Mutations in a helical minibinder against RNA polymerase subunit sigma-70

The target was RNA polymerase subunit sigma-70, from the family of bacterial proteins that direct the polymerase to promoters; the sequence used may represent only part of the protein. The site lay mainly along its C-terminal helix, which presents a tyrosine and several basic side chains followed by a hydrophobic patch. Structures and binding changes alike came from a model's prediction of each variant's interface, not from measurement.

Target sequence: MDQETALGGIRDELEALQPNLMRFARSLTASQADAEDLAQATLERAIRFEASFEPGTNAKAWLFTICRRLQQRSWRAQRTRPSVQSLAEVGDDDILVSPLSVEPTVMRRFEGQAILDALAQLKPEHAVPVRLYAGEGMPYRQIAEVLDLPLGTVMSRIYRGRRMLVKLLLEAGLP

Starting binder, 70 residues: PETSEEEIEELEELEEEYKEENKELTEIIKQYVKDRPFGPEMKKALRKLFEQLEDDERDIKEEVEEFKEQ

Structure prediction before any mutation:
């Protein structure tokens, strides 16, 4: 009660969500620099339109929706092709193998690192929904809204993405 | 947010597929554990993923059943 009276509420939540937003922006972009620009633009827009946020609803999903819409607008302005929703075809095959995009030097979290390494090998069409569901705790319907995808598509991509994670972990353990 | 009939058909095919593929994955794990045991980190990750896969399968089945009841 006392903190709610003294603090602005949504601004504190947005600042706490910066690491989550950065991870999401990175999953949508080709480089760390692009992710930083997208995350900054997202926060600026969220603050600018904070009066539009409905208190009591999920601030993370609201913030991620802004991020996705800004990413889509930027992508559309650069391309006239209707395949802008197919980030999977461009992003995963050509970009995800950057060895320097992930360098947590203090990273012997046994279970977590193996899963993170496997997630980096998935195409974004699977990796992004899995990260939102398993990593951010977002329910299917919110993921569908954030990503502008049908519910059934979200559910199938999460299932198939997790199956791929099992396969990748088994292959990593074989030798 | 409404699931299309084509997407429901895709989920139905996935439901049938997962029954056989989960058996296949289980056999692969048995062979690997028999020949080369997984470390504790890998075992924990795989168990967690299998539990999550079971939840995913249940959720898909429930969504398909809800569509059929309409």
């Amino acid at each position: 009660m006392d903190q709610e009276t003294a603090l602005g509420g949504i601004r504190d939540e947005l600042e706490a969500l910066q690491p989550n937003l950065m991870r999401f922006a990175r999953s949508l972009t080709a480089s760390q620099a692009d992710a930083e620009d997208l995350a900054q633009a997202t926060l600026e827009r969220a603050i600018r339109f904070e009066a539009s946020f409905e208190p009591g609803t999920n601030a993370k999903a609201w913030l991620f929706t802004i991020c996705r819409r800004l990413q889509q607008r930027s992508w559309r302005a650069q391309r006239t092709r209707p395949s802008v929703q197919s980030l999977a075809e461009v992003g995963d095959d050509d970009i995800l193998v950057s060895p320097l995009s992930v360098e947590p030097t203090v990273m012997r979290r046994f279970e977590g690192q193996a899963i993170l390494d496997a997630l980096a090998q998935l195409k974004p069409e699977h990796a992004v929904p899995v990260r939102l569901y398993a990593g951010e705790g977002m329910p299917y319907r919110q993921i569908a809204e954030v990503l502008d995808l049908p519910l059934g598509t979200v559910m199938s991509r999460i299932y198939r993405g997790r199956r791929m994670l099992v396969k990748l972990l088994l292959e990593a353990g074989l030798p | 947010p409404e699931t299309s009939e084509e997407e429901i058909e895709e989920l139905e095919e996935l439901e049938e597929e997962y029954k056989e593929e989960n058996k296949e994955l289980t056999e692969i794990i048995k062979q690997y554990v028999k020949d080369r045991p997984f470390g504790p980190e890998m075992k924990k990750a795989l168990r967690k993923l299998f539990e999550q896969l079971e939840d995913d399968e249940r959720d898909i089945k429930e969504e398909v059943e809800e569509f059929k009841e309409q």

The binder laid two helices against the site, the first including residues 7 to 32 and the second residues 41 to 67. Each candidate added mutations to the running best, initially the starting design, and was compared with it.

(1) E17D shortened a first-helix glutamate that grazed target Arg160, and R36G removed a loop side chain that brushed target Leu174. The candidate scored far above the start and became the running best. Neither new residue kept a steady target contact. Elsewhere, binder Glu7 gained a hydrogen bond to the backbone of target Gly152, while binder Leu11 and Ile28 met target Met155 and Leu170, respectively. The benefit may have come indirectly, from the seating of the first helix, and could not be assigned to either mutation.

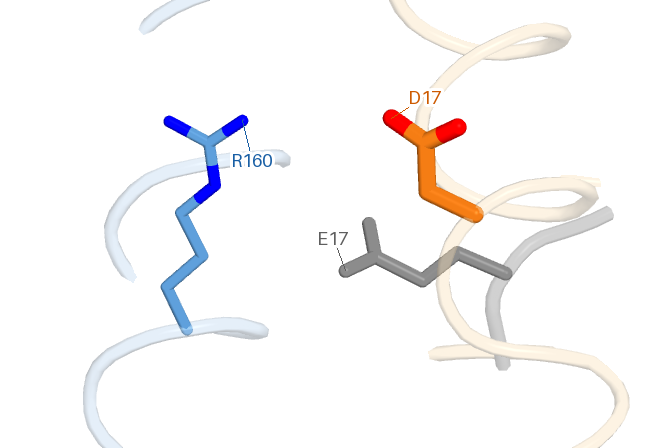
E17D beside target Arg160, with the old side chain gray, the new one orange and target residues blue. Each close-up shows one of several predicted models, with close polar atoms joined by dashes; the text goes by what most predictions agree on, which may be fewer bonds.

(2) T3A, Q52L and L53R were combined. Thr3 had lain at the edge of target Leu151, Gln52 against target Arg162, and Leu53 among target Tyr159, Arg162 and Arg163. The set was expected to hurt binding greatly and was dropped. The binder could not be placed reliably, plausibly because the new arginine would face two target arginines.

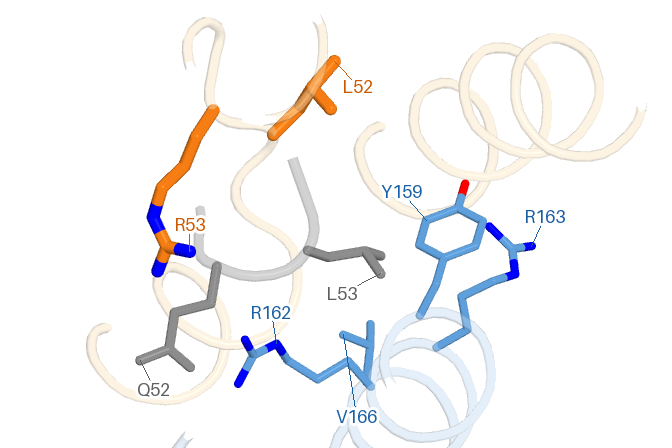
L53R and Q52L overlaid on the earlier pose, with target Tyr159, Arg162, Arg163 and Val166.

(3) Y18F, L49T and D59E altered three contacting residues. On the target, Tyr18 had touched Tyr159 and Arg163; Leu49 had touched Arg162, Leu165, Val166 and Leu169; and Asp59 had hydrogen-bonded to Tyr133 and Tyr140. The candidate scored about level with the running best and was not kept. Phe18 retained only Tyr159, Thr49 lost Leu165, and Glu59 rested on Tyr140 without either hydrogen bond. Binder Asn22 also lost its bond to target Arg163, suggesting that these polar contacts were dispensable.

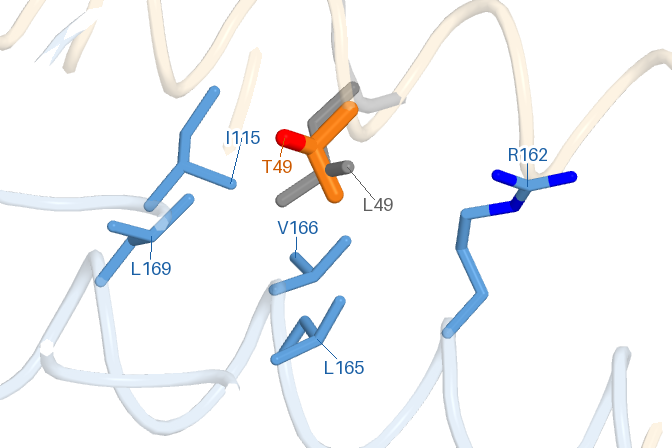
L49T among target Ile115, Arg162, Leu165, Val166 and Leu169.

(4) E21N and D56Q replaced two acids with neutral amides. Glu21 had formed salt bridges with target Arg163 and Lys167, while Asp56 had paired with target Arg162 and leaned on Tyr159. This candidate scored far below the running best and was discarded. No dependable arrangement emerged, probably because the basic patch had lost two of its countercharges.

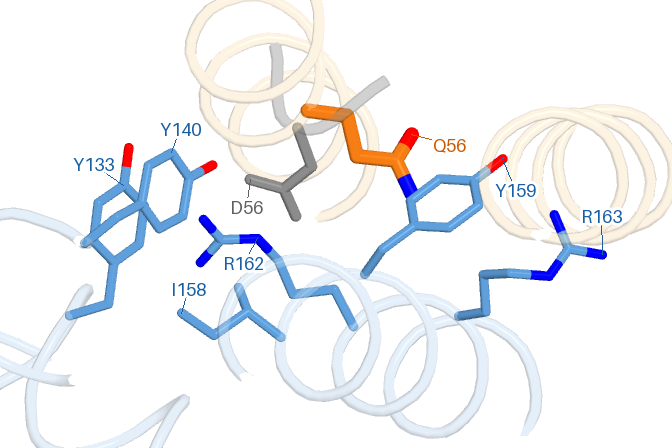
D56Q superimposed on the earlier pose, near target Tyr159, Arg162 and Arg163.

(5) D55K accompanied D56Q. Asp55 had made no lasting target contact, whereas Asp56 held the salt bridge to target Arg162. The pair was expected to hurt severely and was rejected. Again the binding mode was uncertain. The shared D56Q was the natural suspect, although it had not been tested alone.

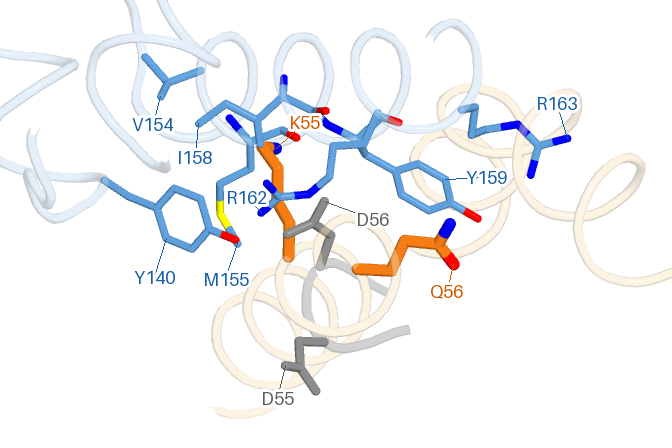
D56Q and D55K on the earlier pose, with target Tyr140, Ile158, Tyr159 and Arg162.

(6) E15L, D55K and F67I changed three residues without steady target contacts. Scoring above the running best, this candidate replaced it. Lys55 hydrogen-bonded to target Tyr133, while Leu15 and Ile67 stayed clear of the target. Binder Glu7, Leu11 and Ala45 lost contact with target Pro150, Met155 and Ile115, respectively. The new bond may have contributed, but its effect was not isolated. The presence of D55K here strengthened the case against D56Q in candidate 5.

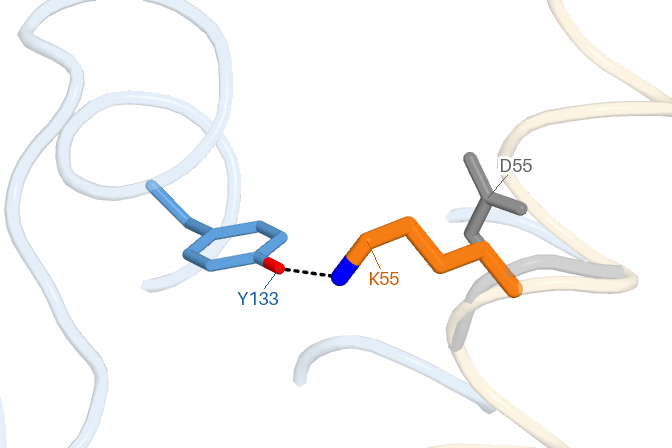
D55K beside target Tyr133.

(7) I28L changed a residue lying against target Leu170, and K44N one that only skimmed target Glu111. Predicted binding was essentially unchanged, and neither was carried forward. Leu28 still met Leu170, and Asn44 had no stable partner. Either aliphatic isomer apparently covered this part of the hydrophobic patch.

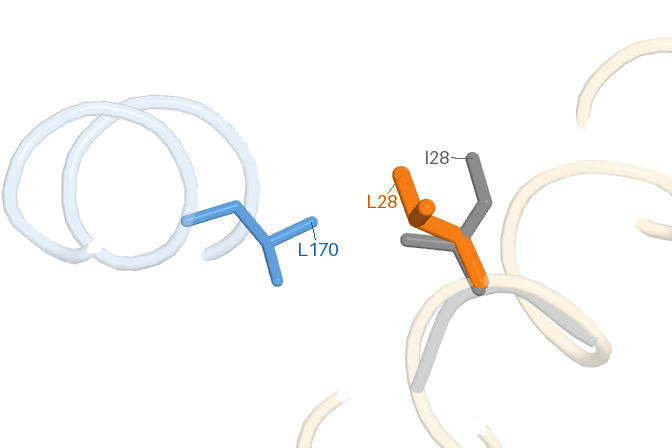
I28L beside target Leu170.

(8) L14F enlarged a residue seated on target Ser156, Tyr159 and Arg160, and D56G deleted the side chain touching target Tyr159 and Arg162. The result scored far below the running best, which stood. The complex was too uncertain to assign contacts. Loss of the Arg162 salt bridge was a likely cause, though glycine can also weaken a helix and phenylalanine may have been too bulky.

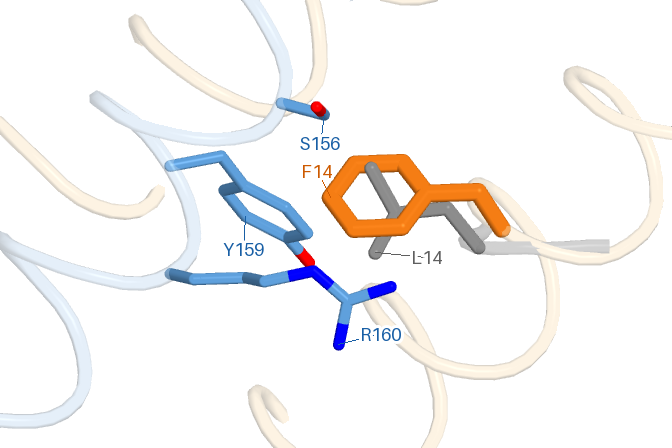
L14F placed on the earlier pose, with target Ser156, Tyr159 and Arg160.

(9) Q52M, L53M and D56Q changed three neighbors of target Arg162, which had received a hydrogen bond from Gln52, nonpolar contact from Leu53 and a salt bridge from Asp56. Together they were expected to hurt greatly and were not retained. Met52 reached target Val130, Tyr133 and Ala134, and Gln56 hydrogen-bonded to Arg162. However, binder positions 14, 53 and 56 all lost target Tyr159. The binder seemed to have shifted toward Tyr133, with the new contacts failing to replace the charge pair and the packing around Tyr159.

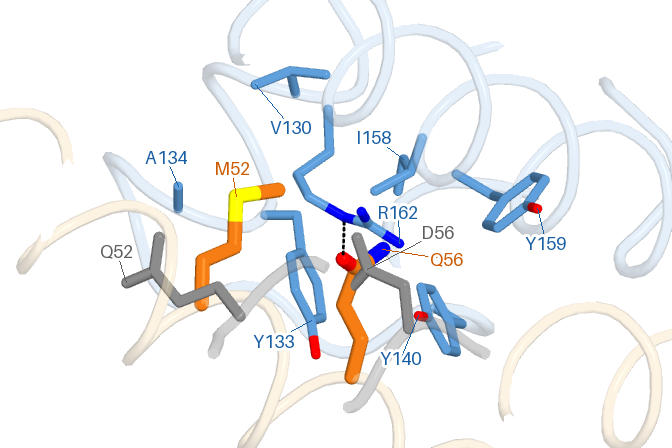
D56Q and Q52M with target Val130, Tyr133, Ala134, Tyr159 and Arg162.

(10) E21I, F38L and L49P were introduced together. On the target, Glu21 had bridged Arg163 and Lys167, the loop residue Phe38 had covered Leu170 and Gly173, and Leu49 had met Arg162, Leu165 and Val166. The candidate scored far below the running best and was set aside. No trustworthy placement was found. Proline probably disturbed the second helix, and isoleucine could not form the salt bridges.

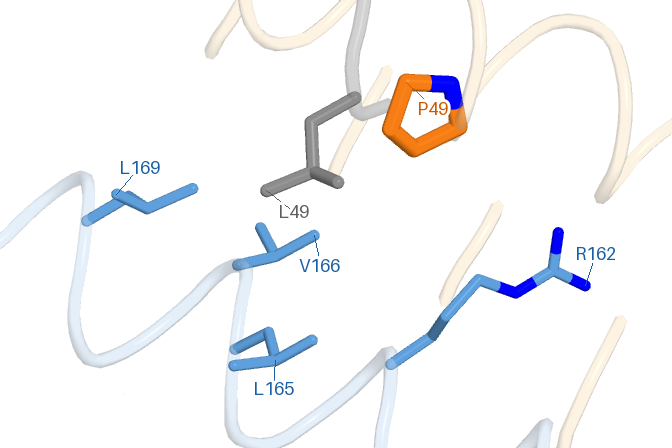
L49P with target Arg162, Leu165, Val166 and Leu169.

(11) E21D shortened the acid paired with target Arg163 and Lys167, Y32K replaced a ring resting on target Leu170 and Leu174, and L53M altered the contact with target Tyr159, Arg162 and Arg163. The combination was expected to hurt, and the running best remained. Asp21 kept both salt bridges, but Lys32 lost Leu174, and both Met53 and binder Leu49 lost Arg162. Thinner packing may explain the decline, and the preserved charge may have limited it.

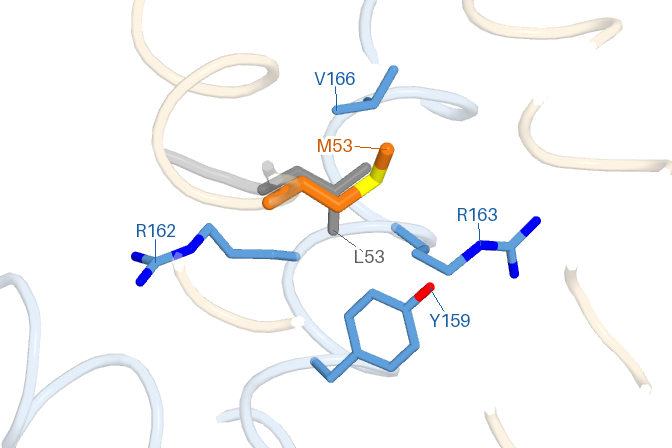
L53M among target Tyr159, Arg162, Arg163 and Val166.

(12) E21R reversed the charge facing target Arg163 and Lys167, while E41Q neutralized an acid close to target Glu111. This pair scored far below the running best and was dropped. Arg21 touched Arg163 and made a backbone hydrogen bond with it, but both salt bridges vanished; Gln41 scarcely reached Glu111. Since E41Q should have relieved a repulsion, the charge reversal was the likelier cause.

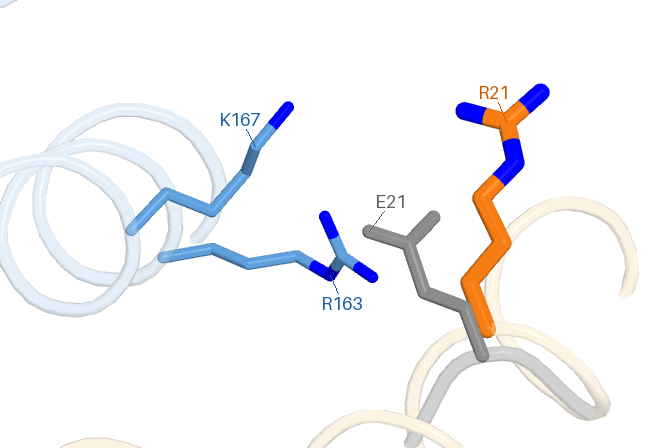
E21R with target Arg163 and Lys167.

(13) E7A, L46M and D56T came next. Glu7 had hydrogen-bonded to the backbone of target Gly152, Leu46 had lain on target Leu169 and Leu170, and Asp56 had paired with target Arg162. The candidate scored below the running best and was not adopted. Ala7 lost contact, Met46 retained both leucines, and Thr56 touched target Ile158 and Tyr159 while hydrogen-bonding to Arg162. That neutral bond may have been only a partial substitute for the salt bridge.

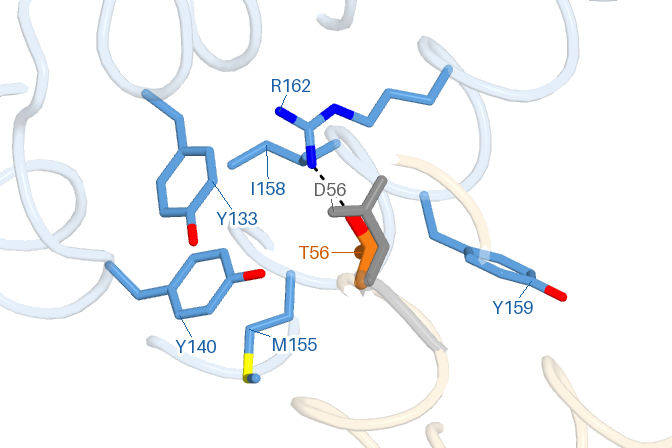
D56T near target Ile158, Tyr159 and Arg162.

(14) E21W replaced the partner of target Arg163 and Lys167, and Q52K the amide bonded to target Arg162. They were expected to hurt substantially, and both were rejected. The binder's position was unresolved. Removing an acid and adding a base opposite a positive surface probably worked against association.

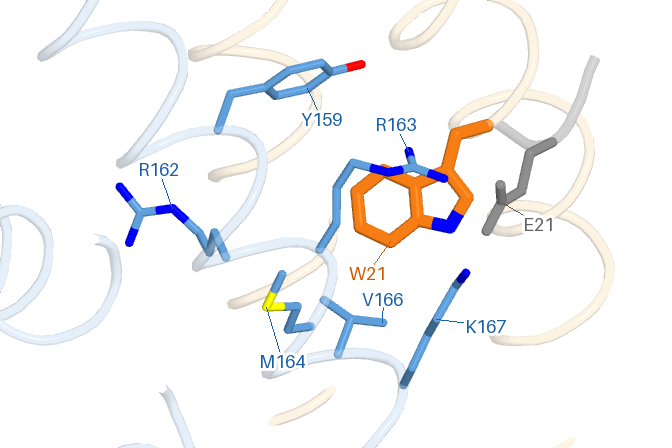
E21W overlaid on the earlier pose, near target Arg163, Val166 and Lys167.

(15) L46W enlarged the residue touching target Leu169 and Leu170, and Q52T shortened the one bonded to target Arg162. The candidate scored far below the running best and went no further. No contacts could be read with confidence. Tryptophan may have overfilled a space where leucine and methionine had fitted, although the β-branched threonine could also have contributed.

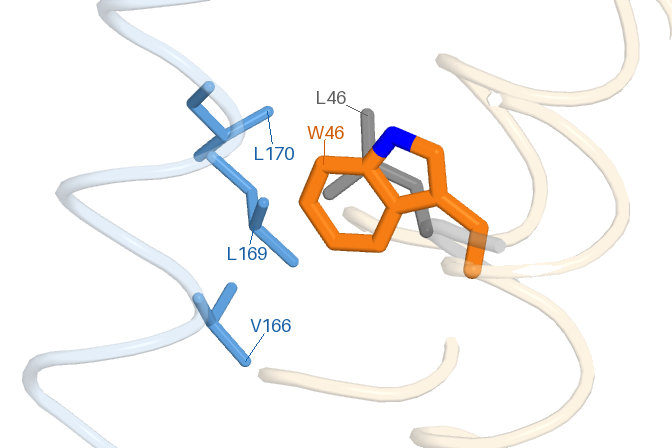
L46W with target Val166, Leu169 and Leu170.

(16) N22I removed an amide hydrogen-bonded to target Tyr159 and Arg163, and Q52E turned the amide bonded to target Arg162 into an acid. The pair was expected to make little difference, so the running best was kept. Ile22 only grazed Tyr159, whereas Glu52 formed a salt bridge with Arg162. A gain may have offset a loss, or both may have been minor.

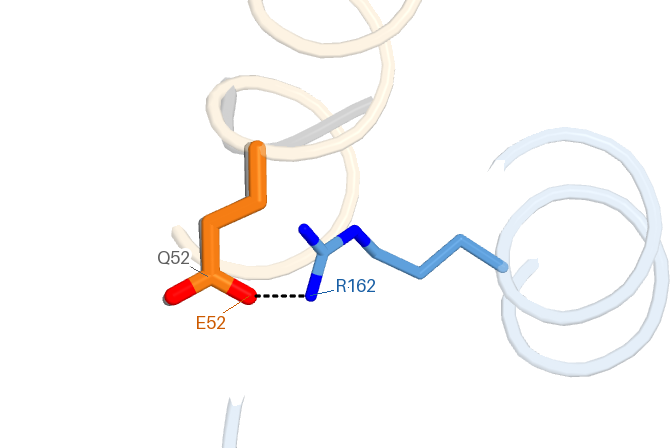
Q52E beside target Arg162.

The best design overall was candidate 6, carrying E17D and R36G together with E15L, D55K and F67I. It scored far above the start, and its interface was predicted with confidence.

Final binder: PETSEEEIEELEELLEDYKEENKELTEIIKQYVKDGPFGPEMKKALRKLFEQLEKDERDIKEEVEEIKEQ

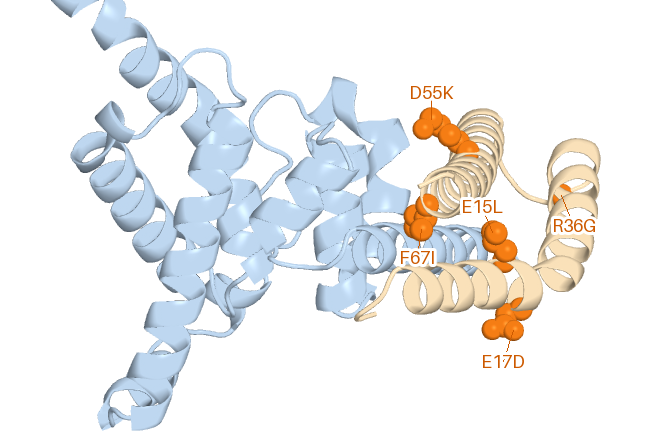
The final complex, with the target pale blue, the binder pale orange and side chains differing from the start as orange spheres.

The predictions favored acids opposite the target's basic patch: binder Glu21 for target Arg163 and Lys167, and binder Asp56 for target Arg162. Every candidate altering either scored lower, though always with other mutations present. Beside Arg162, binder position 52 accommodated glutamine or glutamate, and binder Lys55 could reach target Tyr133. The favored designs also kept binder Leu14 and Leu53 around target Tyr159, and binder Tyr32, Phe38 and Leu46 on the hydrophobic patch around target Leu170, where position 28 accepted isoleucine or leucine. The gains came from combinations at peripheral positions that left this core in place. The predictions disfavored combinations that neutralized positions 21 or 56, put positive charge at 21, 52 or 53, introduced large aromatics at 14 or 46, or placed proline or glycine within the second helix.